Researcher: How does a nanobody hold a surface where leucines and a tryptophan lie among acidic side chains, covering the greasy parts without stranding the charges? The target is a methylated-DNA-[protein]-cysteine S-methyltransferase DNA binding domain-containing protein from Paenibacillaceae.

Target sequence: MQPFTEKVIRVVGAIPEGKVMTYGSVAAAAGSPRAARQIVRILHSMGEKYGLPWHRVVNAAGSVSLPGDAGELQRALLAAEGIEEGSRGAIDLDRHRHEPDAEQAGGEAGH

Starting nanobody, numbered sequentially along the chain: QVQLVESGGGLVQAGGSLRLSCAASGFTGTIDVSGWYRQAPGKQRELVAAIWRGGLLNYGDSVKGRFTISRGNAKNTVYLQMNSLSVEDTAVYYCARFVLPEGTKPYADLRSYWGQGTQVTVSS

A model of the two together, with the target as the first chain:
Amino acid sequence: MQPFTEKVIRVVGAIPEGKVMTYGSVAAAAGSPRAARQIVRILHSMGEKYGLPWHRVVNAAGSVSLPGDAGELQRALLAAEGIEEGSRGAIDLDRHRHEPDAEQAGGEAGH
Amino acid sequence: QVQLVESGGGLVQAGGSLRLSCAASGFTGTIDVSGWYRQAPGKQRELVAAIWRGGLLNYGDSVKGRFTISRGNAKNTVYLQMNSLSVEDTAVYYCARFVLPEGTKPYADLRSYWGQGTQVTVSS
Repeated sequence: MQPFTEKVIRVVGAIPEGKVMTYGSVAAAAGSPRAARQIVRILHSMGEKYGLPWHRVVNAAGSVSLPGDAGELQRALLAAEGIEEGSRGAIDLDRHRHEPDAEQAGGEAGH
Repeated sequence: QVQLVESGGGLVQAGGSLRLSCAASGFTGTIDVSGWYRQAPGKQRELVAAIWRGGLLNYGDSVKGRFTISRGNAKNTVYLQMNSLSVEDTAVYYCARFVLPEGTKPYADLRSYWGQGTQVTVSS
């Protein structure tokens, strides 16, 4: 497994209940801040394999971008965790954003 | 063919308990998430509890501490234990399974399967 993929799995797997990250912030926390599209691909290929809480990753607007049954499931899971969409259908990232520190993303928690 | 059969609904006094069961058969692919939803008259359907293939659990805020989702020894059966019931829990409860077709992207290709629903009525 590539080192970047390992970091992404670790970052996403550590998102606590009731919190979200954006694809871009996951990429930044994993050490490649411009790699948001790679996050989408990693979650699609590895989410099932590693049991990742993929529902806790949203787009930059704070919106669920998955279509169909997958998107409806994601919204239902987030709502059950107390993460509500505002009047524009976007999550309030100021309330719900998880901010891992750089040491956690670099493969080492703060001491 | 896919079949989801709920059982265990009925009439119960407030403060009482019920256990719902959902048996699944005939599916192919991987069941990624199993869940219970409910819909009360005049309200939108809401997720009550979910159990992920890997064991992650989710509960709606209104049922935390009172409801427990679990998986039976037969991997195709899911239970919802409902304790300390109140009139606000009155609804049709639906079993749902979210299945990933083999070899496809897990999120975009999820397919949902639903039971017929079982009525739970809590009287005061």

Modeller: The structures and the effects on binding are all computed, not measured, and may be mistaken. Each design makes a replacement in the reference, the best nanobody so far, and is compared with it.

Researcher: In CDR3, A108 only brushes target L66 and A70. What does A108→M do?

Modeller: It is computed to be unfavorable. No reliable pose emerges, so crowding by the longer side chain is only a guess.

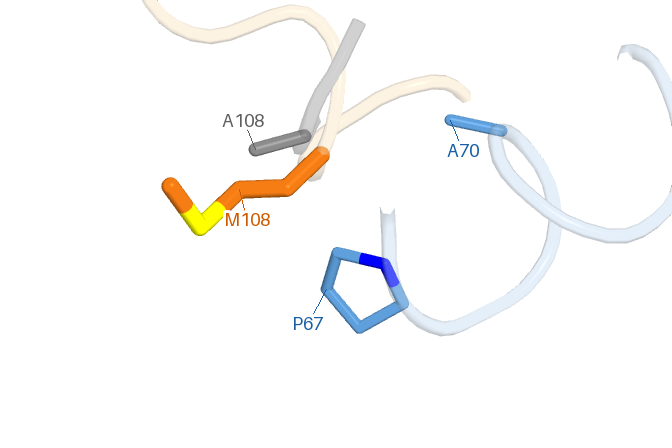
A108→M near target P67 and A70, with the old side chain gray, the new one orange and target residues blue. Only one of the repeated predictions is pictured each time, with dashes for its possible hydrogen bonds; only those that persist from model to model count as bonds in the text.

Researcher: Y59 in CDR2 grazes target A80. What about Y59→M?

Modeller: The prediction is essentially level, so the reference stays. Methionine lightly touches target E17 and A80, suggesting that the ring is dispensable.

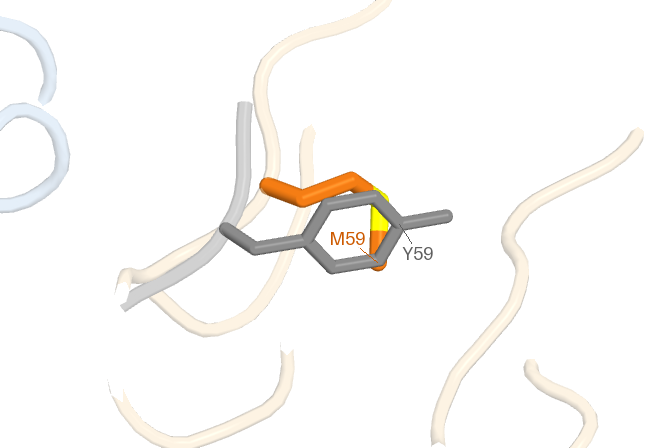
Y59→M, with no target residue near enough to draw.

Researcher: And Y59→D, at that same light contact with target A80?

Modeller: That comes out far behind in the prediction, without a dependable pose. Since methionine is tolerated, the trouble may be negative charge near target E17.

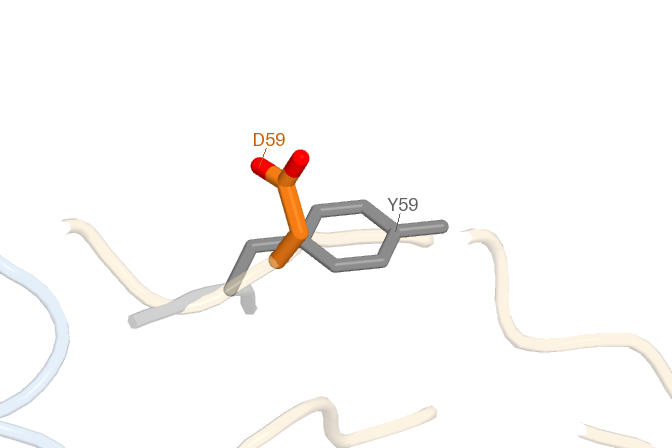
Y59→D laid onto the reference pose, with no target residue in drawing range.

Researcher: Y107 in CDR3 rests against target L43, H44, W54 and L66. How does Y107→K fare?

Modeller: It is predicted to weaken binding greatly, and the nanobody's placement becomes uncertain. A charged tip probably suits this largely nonpolar patch poorly.

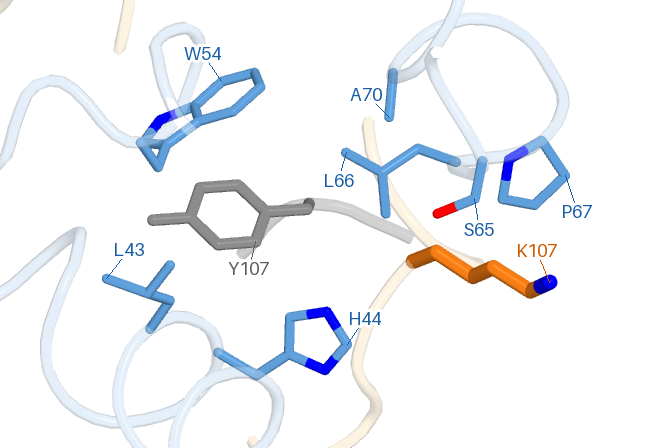
Y107→K laid onto the reference pose, by target L43, H44, W54 and L66.

Researcher: N58 in CDR2 lies against target L77 and hydrogen-bonds to E81. What follows from N58→V?

Modeller: It comes out ahead in the prediction and becomes the reference. Valine contacts both target residues, while binder W52 gains contact with target G51. Nonpolar packing beside the leucine may be worth more than a hydrogen bond that water can also supply.

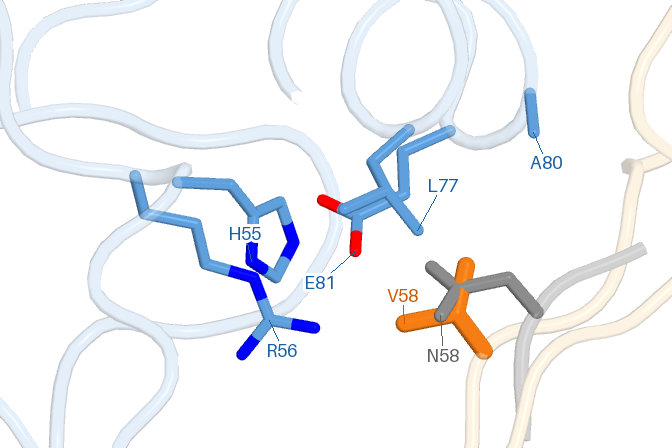
N58→V beside target L77, A80 and E81.

Researcher: F98 in CDR3 leans on target L73. What about F98→L?

Modeller: This is computed to be strongly unfavorable, with no trustworthy pose. Leucine is also hydrophobic, so the ring's reach or flat shape probably matters.

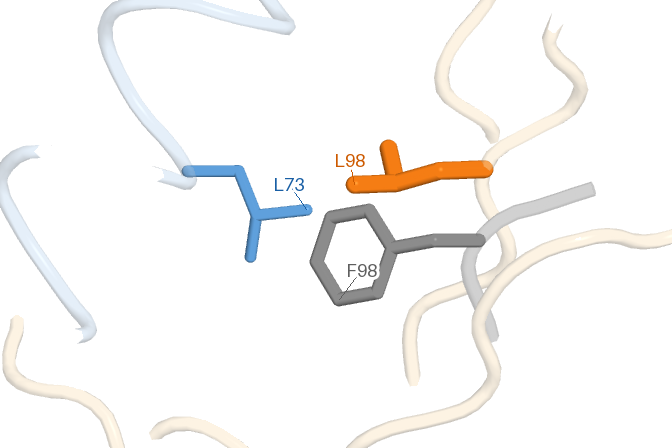
F98→L beside target L73.

Researcher: I31 in CDR1 has no consistent target contact. And I31→V?

Modeller: Predicted binding is about unchanged, and I31 stays. Valine has no steady contact either. Binder D32 loses its contact with target E48, and binder Y107 its hydrogen bond to target W54, apparently at little cost.

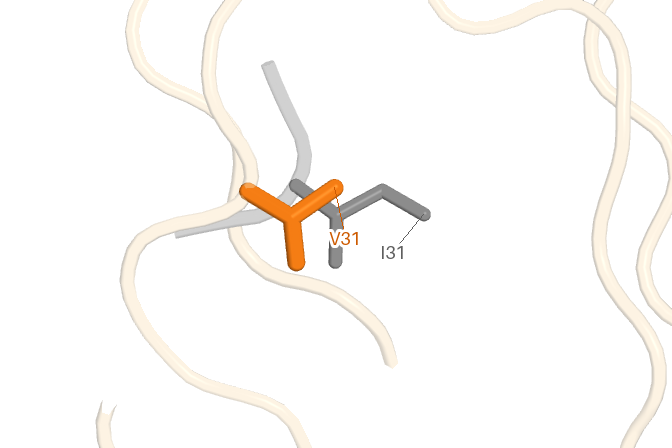
I31→V, with no target residue close enough to show.

Researcher: G54 in CDR2 skims target E48 and G51. What does G54→D do?

Modeller: The design falls behind in the prediction. Aspartate only grazes target E48, K49, Y50 and G51. Binder L100 loses contact with target E48, and binder Y107's hydrogen bond to target W54 goes. Charge repulsion or a less flexible turn could be responsible.

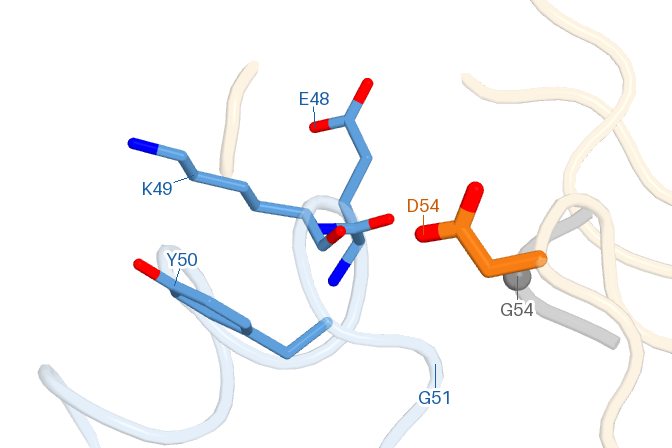
G54→D near target E48, K49, Y50 and G51.

Researcher: In the current reference, Y107 touches target H44 and W54, and hydrogen-bonds to W54 and the L43 backbone. How about Y107→L?

Modeller: It is predicted to strengthen binding and is carried forward with V58. Leucine sits against target H44, W54 and L66, with a backbone-to-backbone hydrogen bond to H44. A compact hydrophobe seems to fit here without needing tyrosine's hydroxyl or bringing lysine's charge.

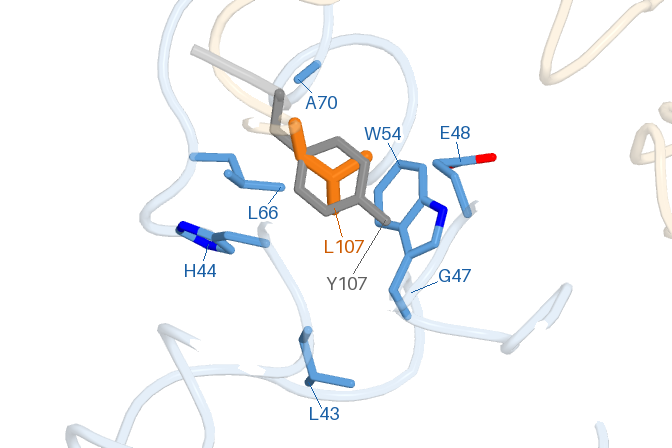
Y107→L among target L43, H44, W54 and L66.

Researcher: D32 in CDR1 touches target E48, placing like charges together. What happens with D32→Y?

Modeller: It is computed to be neutral, so D32 remains. Tyrosine contacts target E48 and W54, hydrogen-bonding to W54 and the E48 backbone. These contacts do not explain the lack of gain.

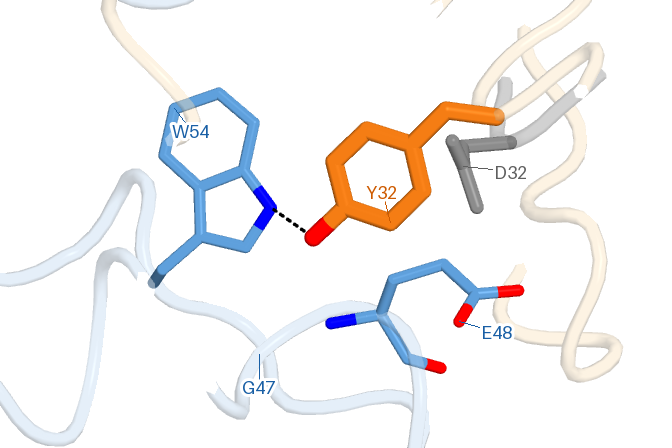
D32→Y beside target G47, E48 and W54.

Researcher: L110 in CDR3 covers target A70. And L110→H?

Modeller: The prediction puts it far behind, with no settled pose. A polar ring is probably a poor cover for alanine's methyl group.

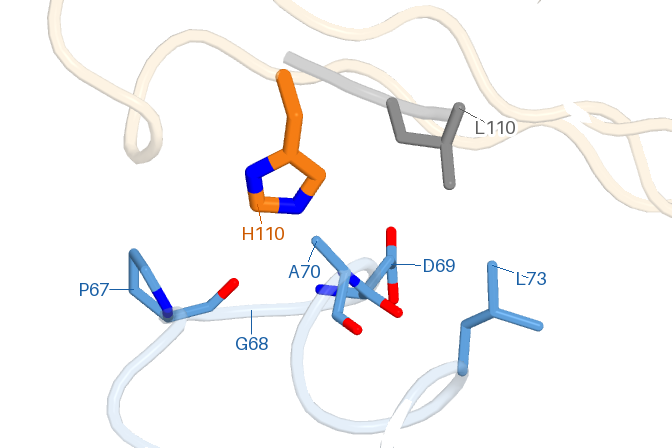
L110→H near target D69, A70 and L73.

Researcher: L56 in CDR2 rests on target P53. What does L56→W give?

Modeller: It is computed to be unfavorable. Tryptophan spreads over target G51, L52 and P53, but wider contact need not mean better fit, and its bulk may sit awkwardly on this loop.

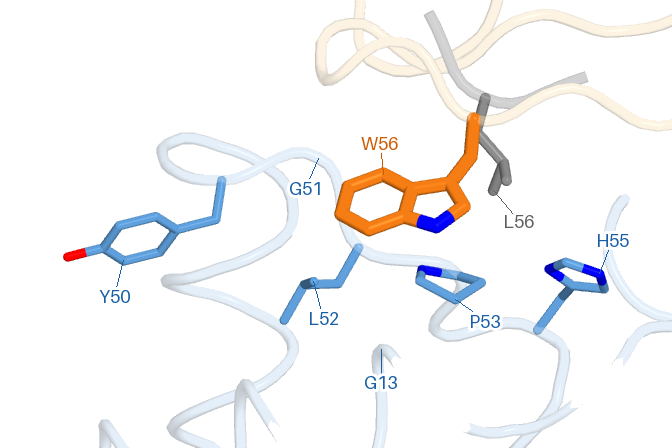
L56→W by target G51, L52 and P53.

Researcher: S112 in CDR3 sits against target D69, hydrogen-bonding through both backbone and side chain. What about S112→H?

Modeller: Binding is predicted to weaken sharply, and the pose is unresolved. The larger ring probably cannot reproduce serine's close hydrogen bonding.

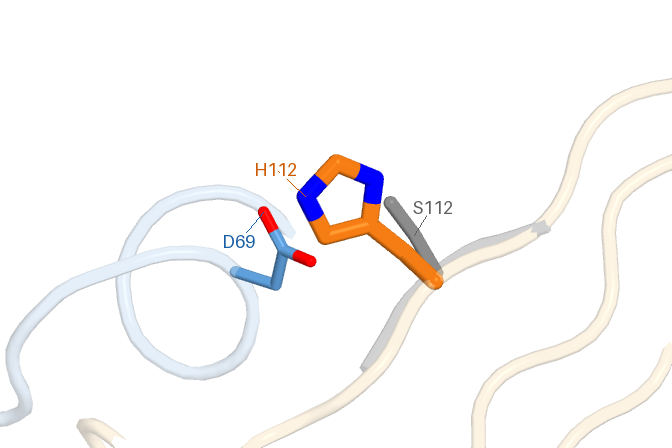
S112→H laid onto the reference pose, beside target D69.

Researcher: And S112→K, exchanging that same partner of target D69 for a positive charge?

Modeller: It too comes out far behind in the prediction, lacking a reliable pose. Opposite charge apparently cannot substitute for a small, well-placed hydroxyl.

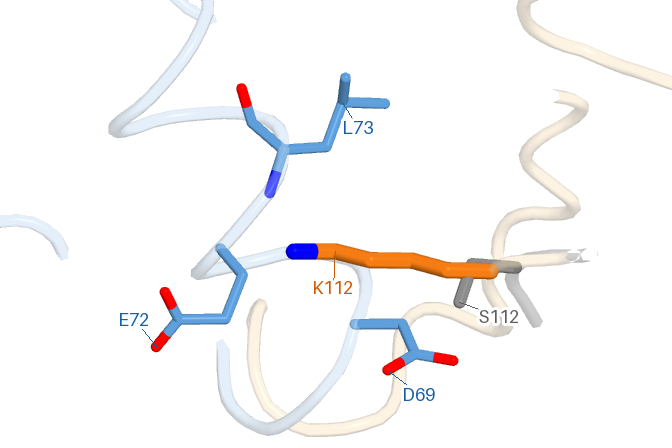
S112→K laid onto the reference pose, near target D69, E72 and L73.

Researcher: Returning to binder L56, which lies on target P53, what does L56→A do?

Modeller: It is computed to be very unfavorable. Alanine contacts target G51 instead of P53. Taken with tryptophan, this suggests that a medium-sized hydrophobe best reaches the proline.

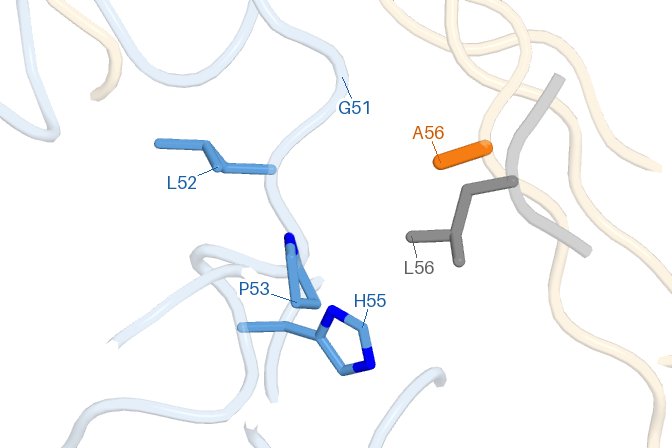
L56→A near target G51, L52, P53 and H55.

Researcher: L107 meets target H44, W54 and L66, with its backbone bonded to H44. How does L107→T compare?

Modeller: It is predicted to weaken binding. Threonine keeps the H44 and W54 contacts and adds a hydrogen bond to the target H44 backbone, while binder P106 also reaches H44. Contact with target L66 is lost, however, and the reduced nonpolar coverage may outweigh those gains.

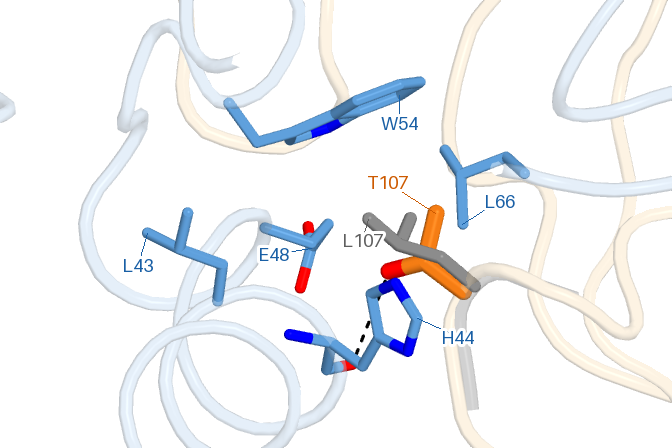
L107→T among target H44, W54 and L66.

Researcher: W52 in CDR2 contacts target G51, H55 and L77, and hydrogen-bonds to the target L52 backbone. What about W52→F?

Modeller: This replacement is computed to be favorable and joins the reference. Phenylalanine gives up the hydrogen bond and nestles against target W54, H55 and L77. The smaller ring may seat more snugly among them.

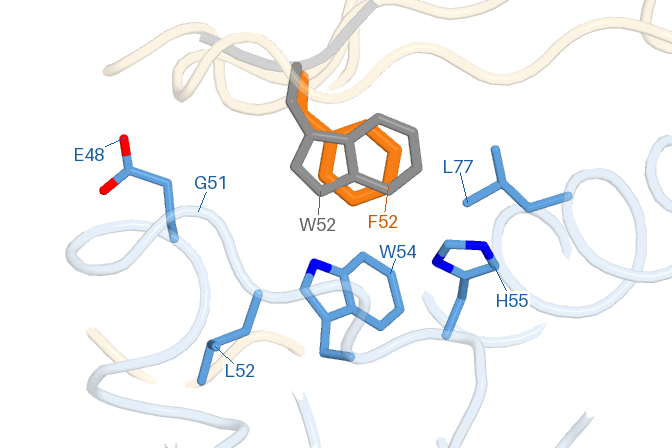
W52→F among target G51, W54, H55 and L77.

Researcher: K105 in CDR3 has only glancing contact with target H44 and S45. And K105→T?

Modeller: It comes out level in the prediction and is not kept. Threonine brushes the same residues, which suggests a peripheral position.

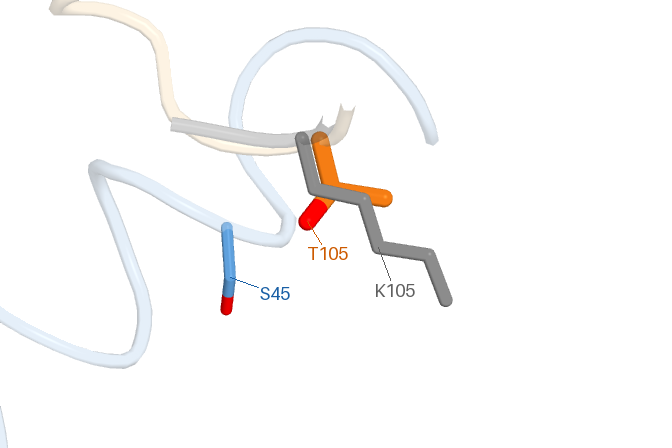
K105→T beside target S45.

Researcher: Which design is best overall?

Modeller: The one carrying W52→F/N58→V/Y107→L, which comes out far ahead of the start in the prediction and has a confidently modelled interface.

Its sequence: QVQLVESGGGLVQAGGSLRLSCAASGFTGTIDVSGWYRQAPGKQRELVAAIFRGGLLVYGDSVKGRFTISRGNAKNTVYLQMNSLSVEDTAVYYCARFVLPEGTKPLADLRSYWGQGTQVTVSS

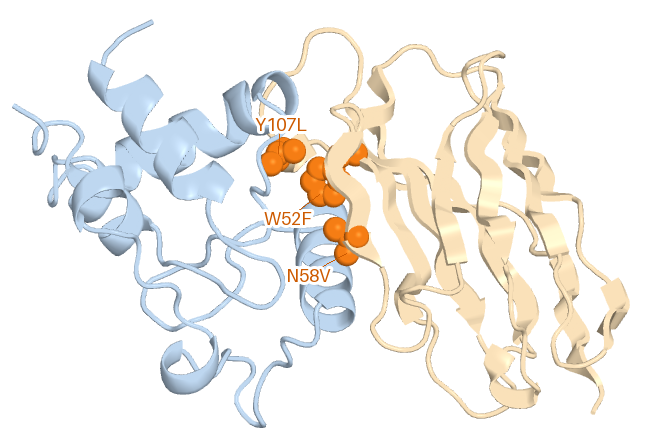
The whole final complex, with the target pale blue, the binder pale orange and the side chains of W52→F/N58→V/Y107→L as orange spheres.

Researcher: What does this target want from a binder?

Modeller: The predictions favor nonpolar side chains of well-matched size. Binder F52 and V58 share target L77, binder L107 covers target H44 and W54, and binder L56 meets target P53. They also favor phenylalanine at binder position 98 against target L73, leucine at 110 against target A70, and a small serine at 112 to hydrogen-bond with target D69.

Around these, binder V33, Y37 and L47 line the target helix from L73 to A80, while binder R53 and K64 form salt bridges with target E48 and E17, respectively. No replacement tests those positions.

The predictions argue against charged or polar side chains at binder 107 and 110, aspartate at 54 or 59, extra bulk at 56, 108 or 112, and shrinking 56 or 98. On this surface they appear to reward close fit more than additional contacts or hydrogen bonds.